User: What surface does this 79-residue minibinder cover on its target, a DUF4249 family protein from an Anaerolineales bacterium?

Target: MKTKTNLWVVIWVLISLSACQSEPEFINHAPPNLVVSMNVFSDDALLANFGCDEIQAPSSFIGGLDPSYPIVVCANQYITGEATEELAAVVESGQFFYYTGGLFGSYVRYIIYQNGEFVLLKTEEDLRKLFAPIESPDESLSYVLAAKNLSAYYSLHYDSAYEYEVDTIEDTYVSAETDGYLVHLFHDQVFGCGPHWISEVDVHVSVDGNIEERSSRQIFRNPDLDDLCVD

Starting binder: MSFVERILDELLRIMRRLARKIERFVKSERKDDEEIREAYRKKLEKIERFLEENREKFERRPLYEEVRRRTRRLLEILR

Backbone model:
């Protein structure tokens, strides 16, 4: 029957139009070759001295901090059931860099080894005193990543599990500006119930070490995880 | 690595840390402190419920059964 043949032609055209929806263009940059030193942090006794629930390796991408010190993460989290006195003090004071979120999120601070002493870093002021002026792309990247719950992503590629909201996705980069740098980073909405968006986030870092978010835009998510609650 | 795989890797790291703390606790002079024991049990039961409630999202990942097995073992140590 010709009507059924015409229906199949319309279905084919509709399928063909959907198949013409292209994947986003991906623009990828070379990741920096950064490393951190942790060789002086061989003993968990530091937990007692600084009130950390856990000592964690930091991202290697904070290895651009200048001056370069051995560094670890001092994390506080609800591992032992009720809040420890140490965790409660950290939360109540507000003296931490960020909360990671997720199922077992951590309040993040750092311990460095400086001139023969272990020093706890608790706030952006502590970072500014030690690591400003910010005078290179690698410093700016590392400085923001130490201070904020943002991620550097490299080698992004299409994944059919994701729904994309944009036509172009650029991975992490740093651009020089008149006063400091613009750092192109990402935020994972990990915590709570879905949707769990990945957003691009542009952050400005001044030479004086002041951090300002300039923009944020949701770029993709996995819709199969929209009903996942991470709490 | 996918979002789901990152969660399982984080849970495995947490399981290893909890195992050390729980093993130390059960060998300590405080091993009969029911408040501490219950605090550990509640954390592990929360992990167990999360894994069970979201089985369909995680069960195809290599680490899912490993994290589940470690959680159950620590709950047995605390009984």
């Amino acid at each position: 029957m010709k009507t059924k043949t015409n229906l199949w032609v319309v279905i084919w055209v509709l399928i063909s139009l959907s198949a013409c929806q292209s994947e986003p263009e991906f623009i990828n940059h070379a990741p920096p070759n950064l490393v951190v030193s942790m060789n002086v942090f061989s003993d968990d006794a530091l937990l007692a001295n600084f009130g950390c629930d856990e000592i964690q390796a930091p991202s290697s991408f904070i290895g651009g901090l200048d001056p370069s010190y051995p560094i670890v993460v001092c994390a506080n989290q609800y591992i032992t059931g009720e809040a420890t006195e140490e965790l409660a003090a950290v939360v109540e004071s507000g003296q931490f860099f960020y909360y990671t979120g997720g199922l077992f999120g951590s309040y993040v601070r750092y311990i460095i080894y400086q001139n023969g002493e272990f020093v706890l870093l608790k706030t952006e002021e502590d970072l500014r005193k030690l690591f400003a002026p910010i005078e290179s792309p690698d410093e700016s990247l590392s400085y923001v990543l130490a201070a904020k719950n943002l991620s550097a992503y490299y080698s992004l590629h299409y994944d059919s599990a994701y729904e994309y909201e944009v036509d172009t996705i650029e991975d992490t980069y740093v651009s020089a500006e008149t006063d400091g740098y613009l750092v192109h980073l990402f935020h994972d909405q990990v915590f709570g119930c879905g949707p769990h968006w990945i957003s691009e986030v542009d952050v400005h870092v001044s030479v004086d070490g002041n951090i300002e978010e300039r923009s944020s835009r949701q770029i993709f998510r996995n819709p199969d995880l929209d009903d996942l609650c991470v709490d | 690595m996918s979002f789901v795989e990152r969660i399982l890797d984080e849970l495995l790291r947490i399981m290893r840390r909890l195992a050390r703390k729980i093993e130390r606790f059960v060998k300590s002079e405080r091993k009969d402190d029911e408040e501490i024991r219950e605090a550990y049990r509640k954390k592990l039961e929360k992990i167990e419920r999360f894994l069970e409630e979201n089985r369909e999202k995680f069960e195809r990942r290599p680490l899912y059964e490993e994290v589940r097995r470690r959680t159950r073992r620590l709950l047995e140590i605390l009984r």

Advisor: Its first two helices cover a largely loop-built surface, including the target's hydrophobic Ile79, Phe104, Val190, Leu225 and Leu228 and acidic Glu54, Asp188 and Asp227. All structures and binding outcomes here are predictions, with no measurements behind them.

User: Call the best design so far the template. In the first trial, is the binder substitution K46N expected to increase affinity?

Advisor: No; no change is expected. Lys46 in helix 2 hydrogen-bonds to the backbone of target Asp231, while asparagine finds no lasting partner. That bond appears dispensable.

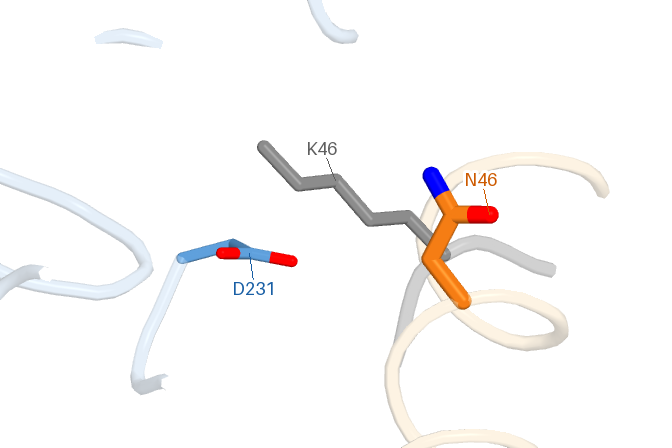
K46N beside target Asp231, with the old side chain gray, the new one orange and the target blue. Only one of the repeated predictions is pictured each time, with dashes for its possible hydrogen bonds; the description keeps to bonds found in a majority of the models.

User: Assume R69E is introduced. Is binding predicted to drop?

Advisor: No, it's predicted to stay level. Neither side chain at this helix 3 position holds on to the target, which may explain why charge reversal is tolerated.

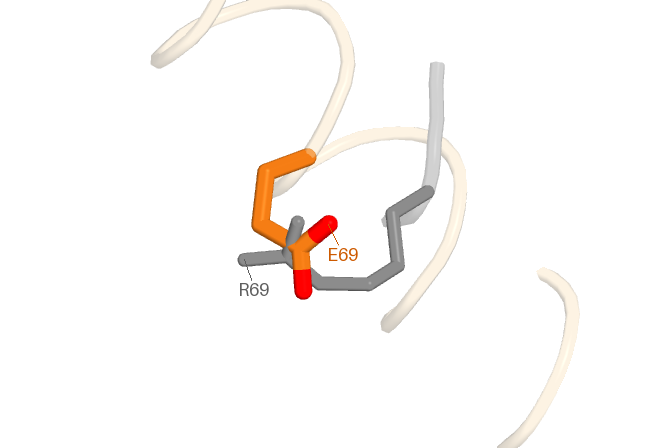
R69E, with no target residue near enough to draw.

User: Is the F3P variant predicted to bind more strongly than the template?

Advisor: No, about equally. Phe3 in helix 1 rests against target Val190, His196 and Leu225, whereas proline meets target Tyr162 and Asn222. One set of contacts may compensate for the other.

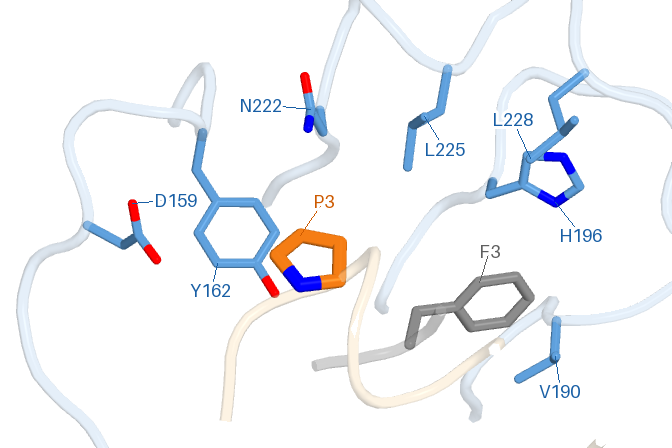
F3P with target residues including Tyr162, Val190, His196, Asn222 and Leu225.

User: Does R13K retain, exceed or fall short of the template's predicted binding?

Advisor: It retains it. Arg13 in helix 1 only grazes target Gln56, and lysine makes no persistent contact, so there seems little to lose.

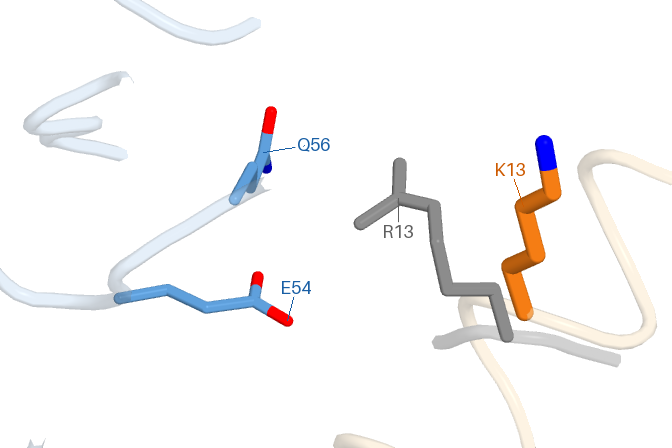
R13K near target Glu54 and Gln56.

User: Is F58Y expected to increase affinity?

Advisor: No; a decrease is expected. Phe58 in helix 2 lies against target Leu228. An added hydroxyl may suit that nonpolar neighbor poorly, but the variant cannot be placed reliably on the target, so no contacts confirm this.

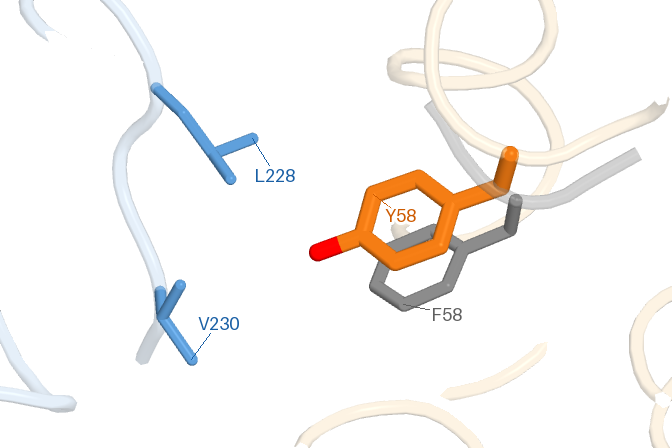
F58Y with target Leu228 and Val230.

User: With R17M, is binding predicted to drop?

Advisor: No, it's predicted to rise. Arg17 in helix 1 forms a salt bridge with target Glu54. Methionine gives up the charge but still touches Glu54 and also reaches target Ile79, suggesting that an uncharged side chain suits this partly hydrophobic spot. R17M enters the template.

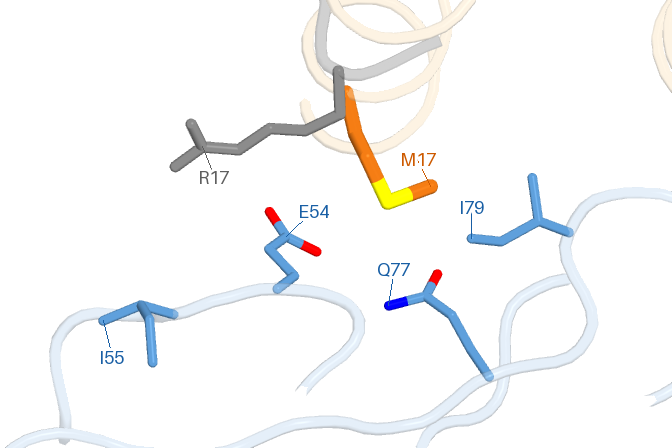
R17M with target Glu54, Ile55, Gln77 and Ile79.

User: Is M17F a stronger binder than this template in the predictions?

Advisor: No, equivalent. The ring keeps methionine's partners and adds target Asp53 and Gln77, apparently without net benefit. Met17 stays.

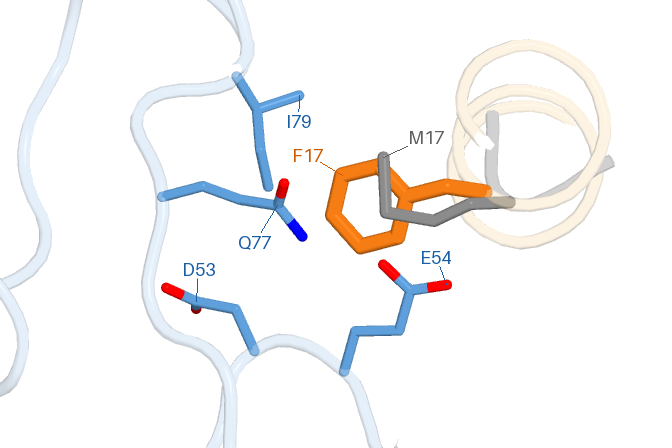
M17F with target Asp53, Glu54, Gln77 and Ile79.

User: Do F3L, E10R, L11N and E35D together retain, exceed or fall short of the template's predicted binding?

Advisor: They retain it, in a different pose. Leu3 keeps phenylalanine's partners. Where Glu10 skims target Phe104, Arg10 hydrogen-bonds to its backbone and to target Ser106. Asn11 meets Phe104, whereas Leu11 has no stable partner in this template, and position 35 remains out of contact. None is carried forward.

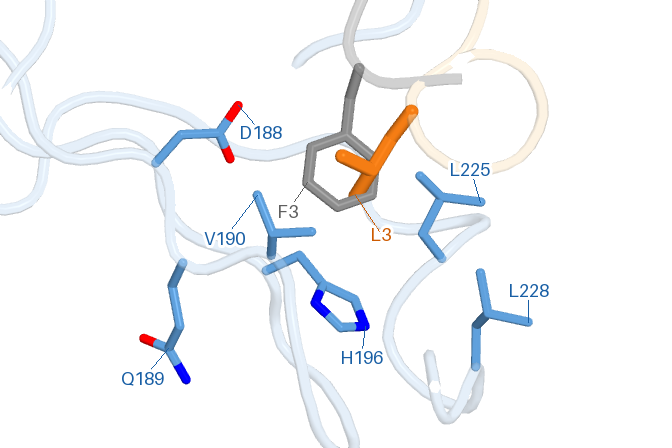
F3L with target residues including Val190, His196 and Leu225.

User: Is K46R expected to increase affinity?

Advisor: No; no change is expected. Arginine loses lysine's backbone hydrogen bond to target Asp231 and only brushes that residue and target Leu103. Again, the bond seems to matter little.

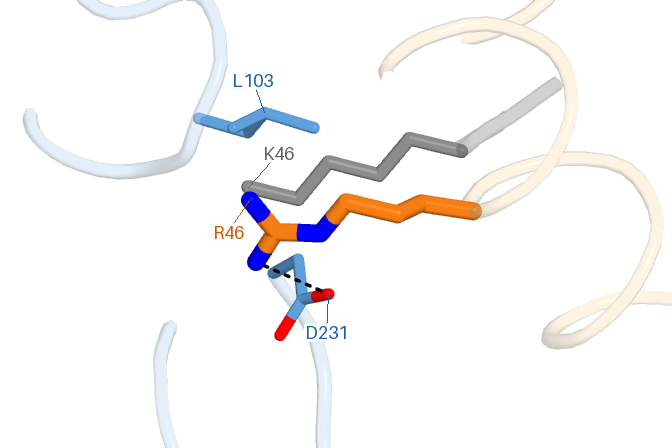
K46R with target Leu103 and Asp231.

User: Assume R6M, Y40F, K46Q and F58E are introduced. Is binding predicted to drop?

Advisor: Yes, it's predicted to drop sharply. In the template, Arg6 bonds to target Tyr153 and Asp188, Tyr40 lies on target Ile79 and Thr80, Lys46 bonds to target Asp231, and Phe58 covers target Leu228. The variant has no trustworthy pose. Losing a salt bridge or putting a charge beside leucine could hurt, but no single substitution can be blamed.

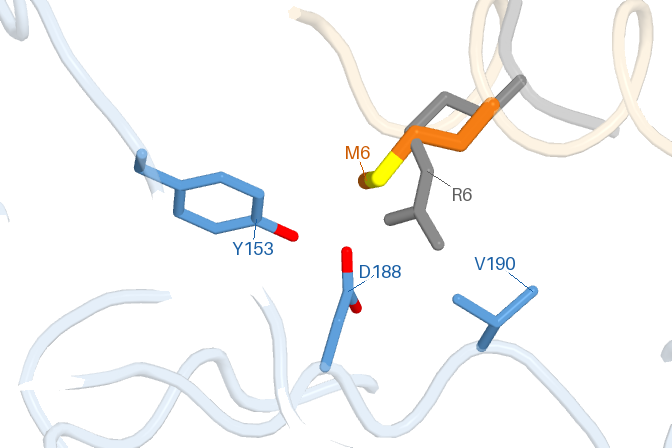
R6M with target Tyr153, Asp188 and Val190.

User: Is the E10V variant predicted to be stronger?

Advisor: No, equivalent. Valine trades glutamate's glancing contact with target Phe104 for packing against target Phe191. Meanwhile binder Arg13 loses a salt bridge it has in this template with target Glu54, possibly offsetting any gain.

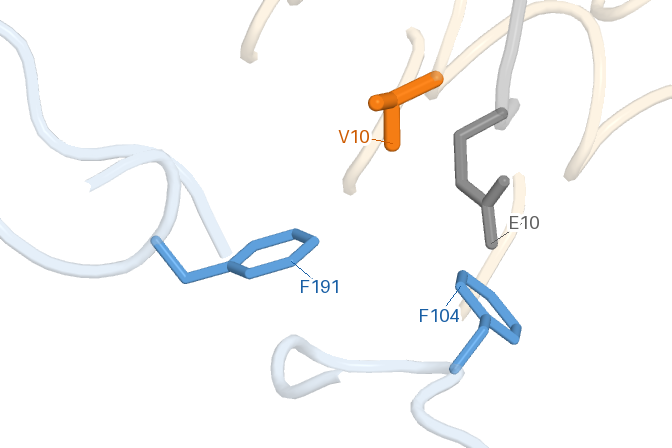
E10V with target Phe104 and Phe191.

User: Does K57L retain, exceed or fall short of the template's predicted binding?

Advisor: It exceeds it by a wide margin. Lys57 in helix 2 lies along target Leu225 and Leu228 and pairs with target Asp227, while leucine merely grazes Leu228. These local contacts don't explain the gain. The pose shifts, however: binder Phe3 leaves target Val190, His196 and Leu225 for Ile198 and Tyr162, and its backbone hydrogen-bonds to that tyrosine. The benefit may come from this new seating. K57L joins the template.

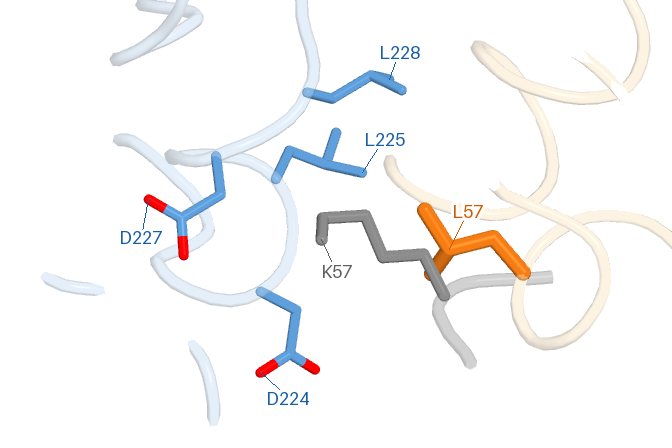
K57L with target Asp224, Leu225, Asp227 and Leu228.

User: Are R6I, M17Q, R20A and E35D together expected to increase affinity?

Advisor: No; no change is expected. The pose shifts, and Ile6 replaces arginine's hydrogen bond to target Tyr153 with wider packing on target Tyr153, Ile198 and Phe220, plus a backbone bond to Tyr162. Gln17 loses methionine's packing, Ala20 loses a salt bridge to target Glu54, and position 35 stays marginal. Gains and losses may cancel, and the template stands.

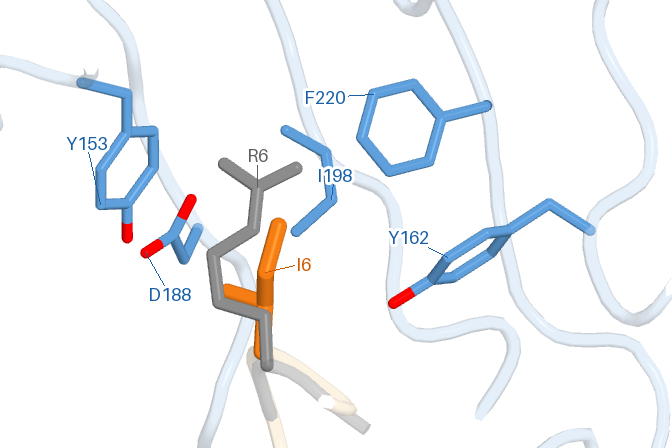
R6I, with the old binder laid onto the new pose, near target Tyr153, Tyr162, Asp188, Ile198 and Phe220.

User: Suppose E10Y, I14S, K43H and T71V are introduced. Is binding predicted to drop?

Advisor: No, it's predicted to rise. Glu10 has no steady partner, but Tyr10 hydrogen-bonds to target Thr100 and packs against target Val190 and Phe191, a natural use of a ring with a polar tip. Ser14, like isoleucine, touches target Phe104 and bonds through its backbone to target Gln77. His43 settles on target Ile79 and Leu103, which lysine only skims. Position 71 remains out of contact. Tyr10 is a plausible contributor, but this trial doesn't isolate it. All four enter the template.

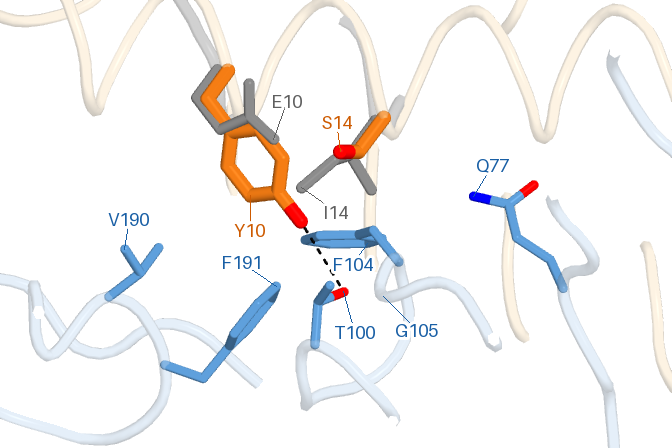
I14S and E10Y with target Gln77, Thr100, Phe104, Gly105, Val190 and Phe191.

User: Is M15V predicted to bind more strongly than that template?

Advisor: No, more weakly. Met15 in helix 1 reaches target Phe104, and the shorter valine doesn't, so lost hydrophobic packing is a likely cause. Binder Phe3 also returns to its earlier partners around target His196.

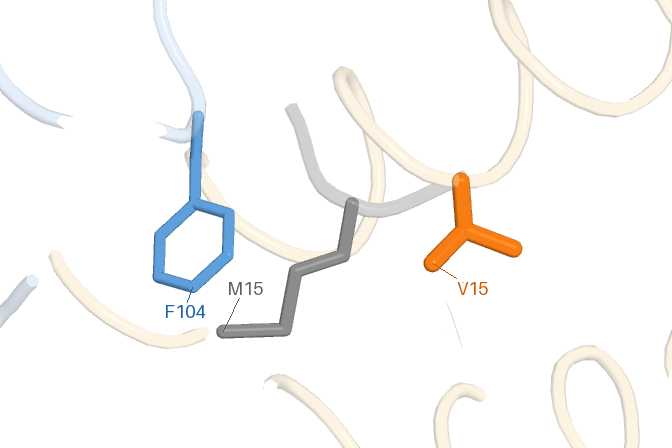
M15V with target Phe104.

User: Does S14H retain, exceed or fall short of the template's predicted binding?

Advisor: It falls far short. Histidine keeps serine's contacts and adds packing and a hydrogen bond with target Gln77, so local contacts alone don't explain the loss. The pose shifts, and binder Phe3 loses its hold on target Tyr153, Leu156 and Tyr162. The ring may be too bulky for the template's seating.

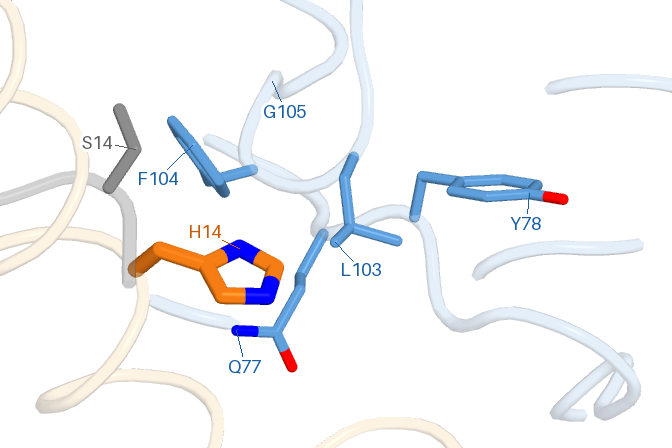
S14H with target Gln77, Tyr78, Leu103, Phe104 and Gly105.

User: Are L11W, M17G, I36V and H43V together expected to increase affinity?

Advisor: No; a large decrease is expected. Trp11 keeps leucine's contacts with target Val190, Phe191 and Val230 but exchanges Phe104 for Leu228. Gly17 gives up most of methionine's packing, Val36 loosens contact with target Glu82, and Val43 keeps histidine's partners. Binder Lys46, Asn54 and Leu57 also lose contacts. Tryptophan might lever helix 2 away, and glycine might destabilize helix 1, but their effects can't be separated.

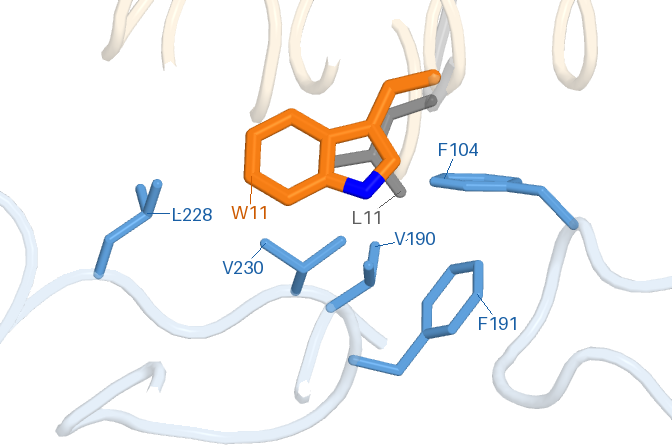
L11W with target Phe104, Val190, Phe191, Leu228 and Val230.

User: Assume L18S is introduced. Is binding predicted to drop?

Advisor: Yes, it's predicted to drop. Leu18 in helix 1 rests on target Gln77 and Ile79 and bonds through its backbone to Gln77. Serine makes a hydrogen bond to Gln77 but loses the packing, and binder Phe3 again slips back toward target His196. A polar contact seems a poor replacement for nonpolar bulk here.

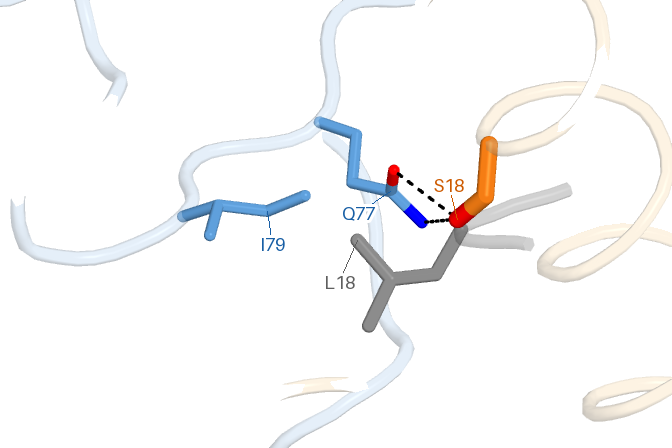
L18S with target Gln77 and Ile79.

User: Which design is best overall?

Advisor: The one carrying E10Y, I14S, R17M, K43H, K57L and T71V. It is predicted to bind far better than the start, with a confidently modelled interface.

Final binder: MSFVERILDYLLRSMRMLARKIERFVKSERKDDEEIREAYRKHLEKIERFLEENRELFERRPLYEEVRRRVRRLLEILR

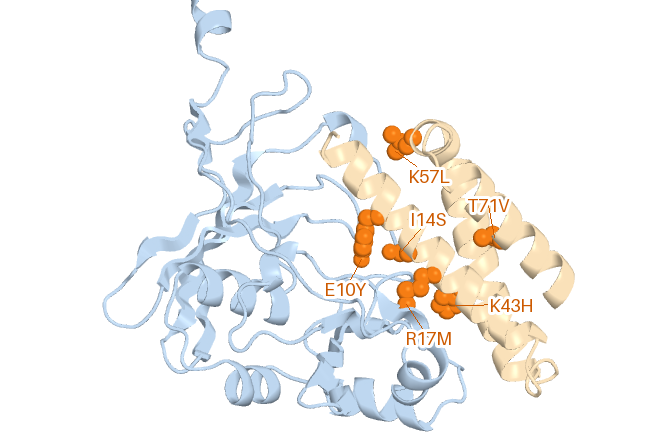
The final complex, with the target pale blue, the binder pale orange and the substituted side chains as orange spheres.

User: What does this target want from a binder?

Advisor: The predictions favor a largely hydrophobic face on helix 1. At its center, binder Tyr10 and Leu11 cover target Val190 and Phe191, while Leu11, a small Ser14 and a long Met15 gather around target Phe104. An uncharged residue at 17, such as methionine, and a nonpolar Leu18 meet the target's Gln77 region. At the other end, binder Phe3 sits by target Tyr153 and Tyr162. Binder Arg6, Arg20 and Lys21 pair with flanking target acids.

On helix 2, they favor Tyr40 and His43 against target Ile79, Ile47 against target Phe104, Phe50 against target Leu228, and leucine over lysine at 57. Binder positions 13, 46 and 69 tolerate the single substitutions tried.

They disfavor histidine at 14, shortening Met15 to valine or Leu18 to serine, and making Phe58 more polar. Extra contacts alone don't ensure better predicted binding, so judge each substitution also by how the whole binder sits.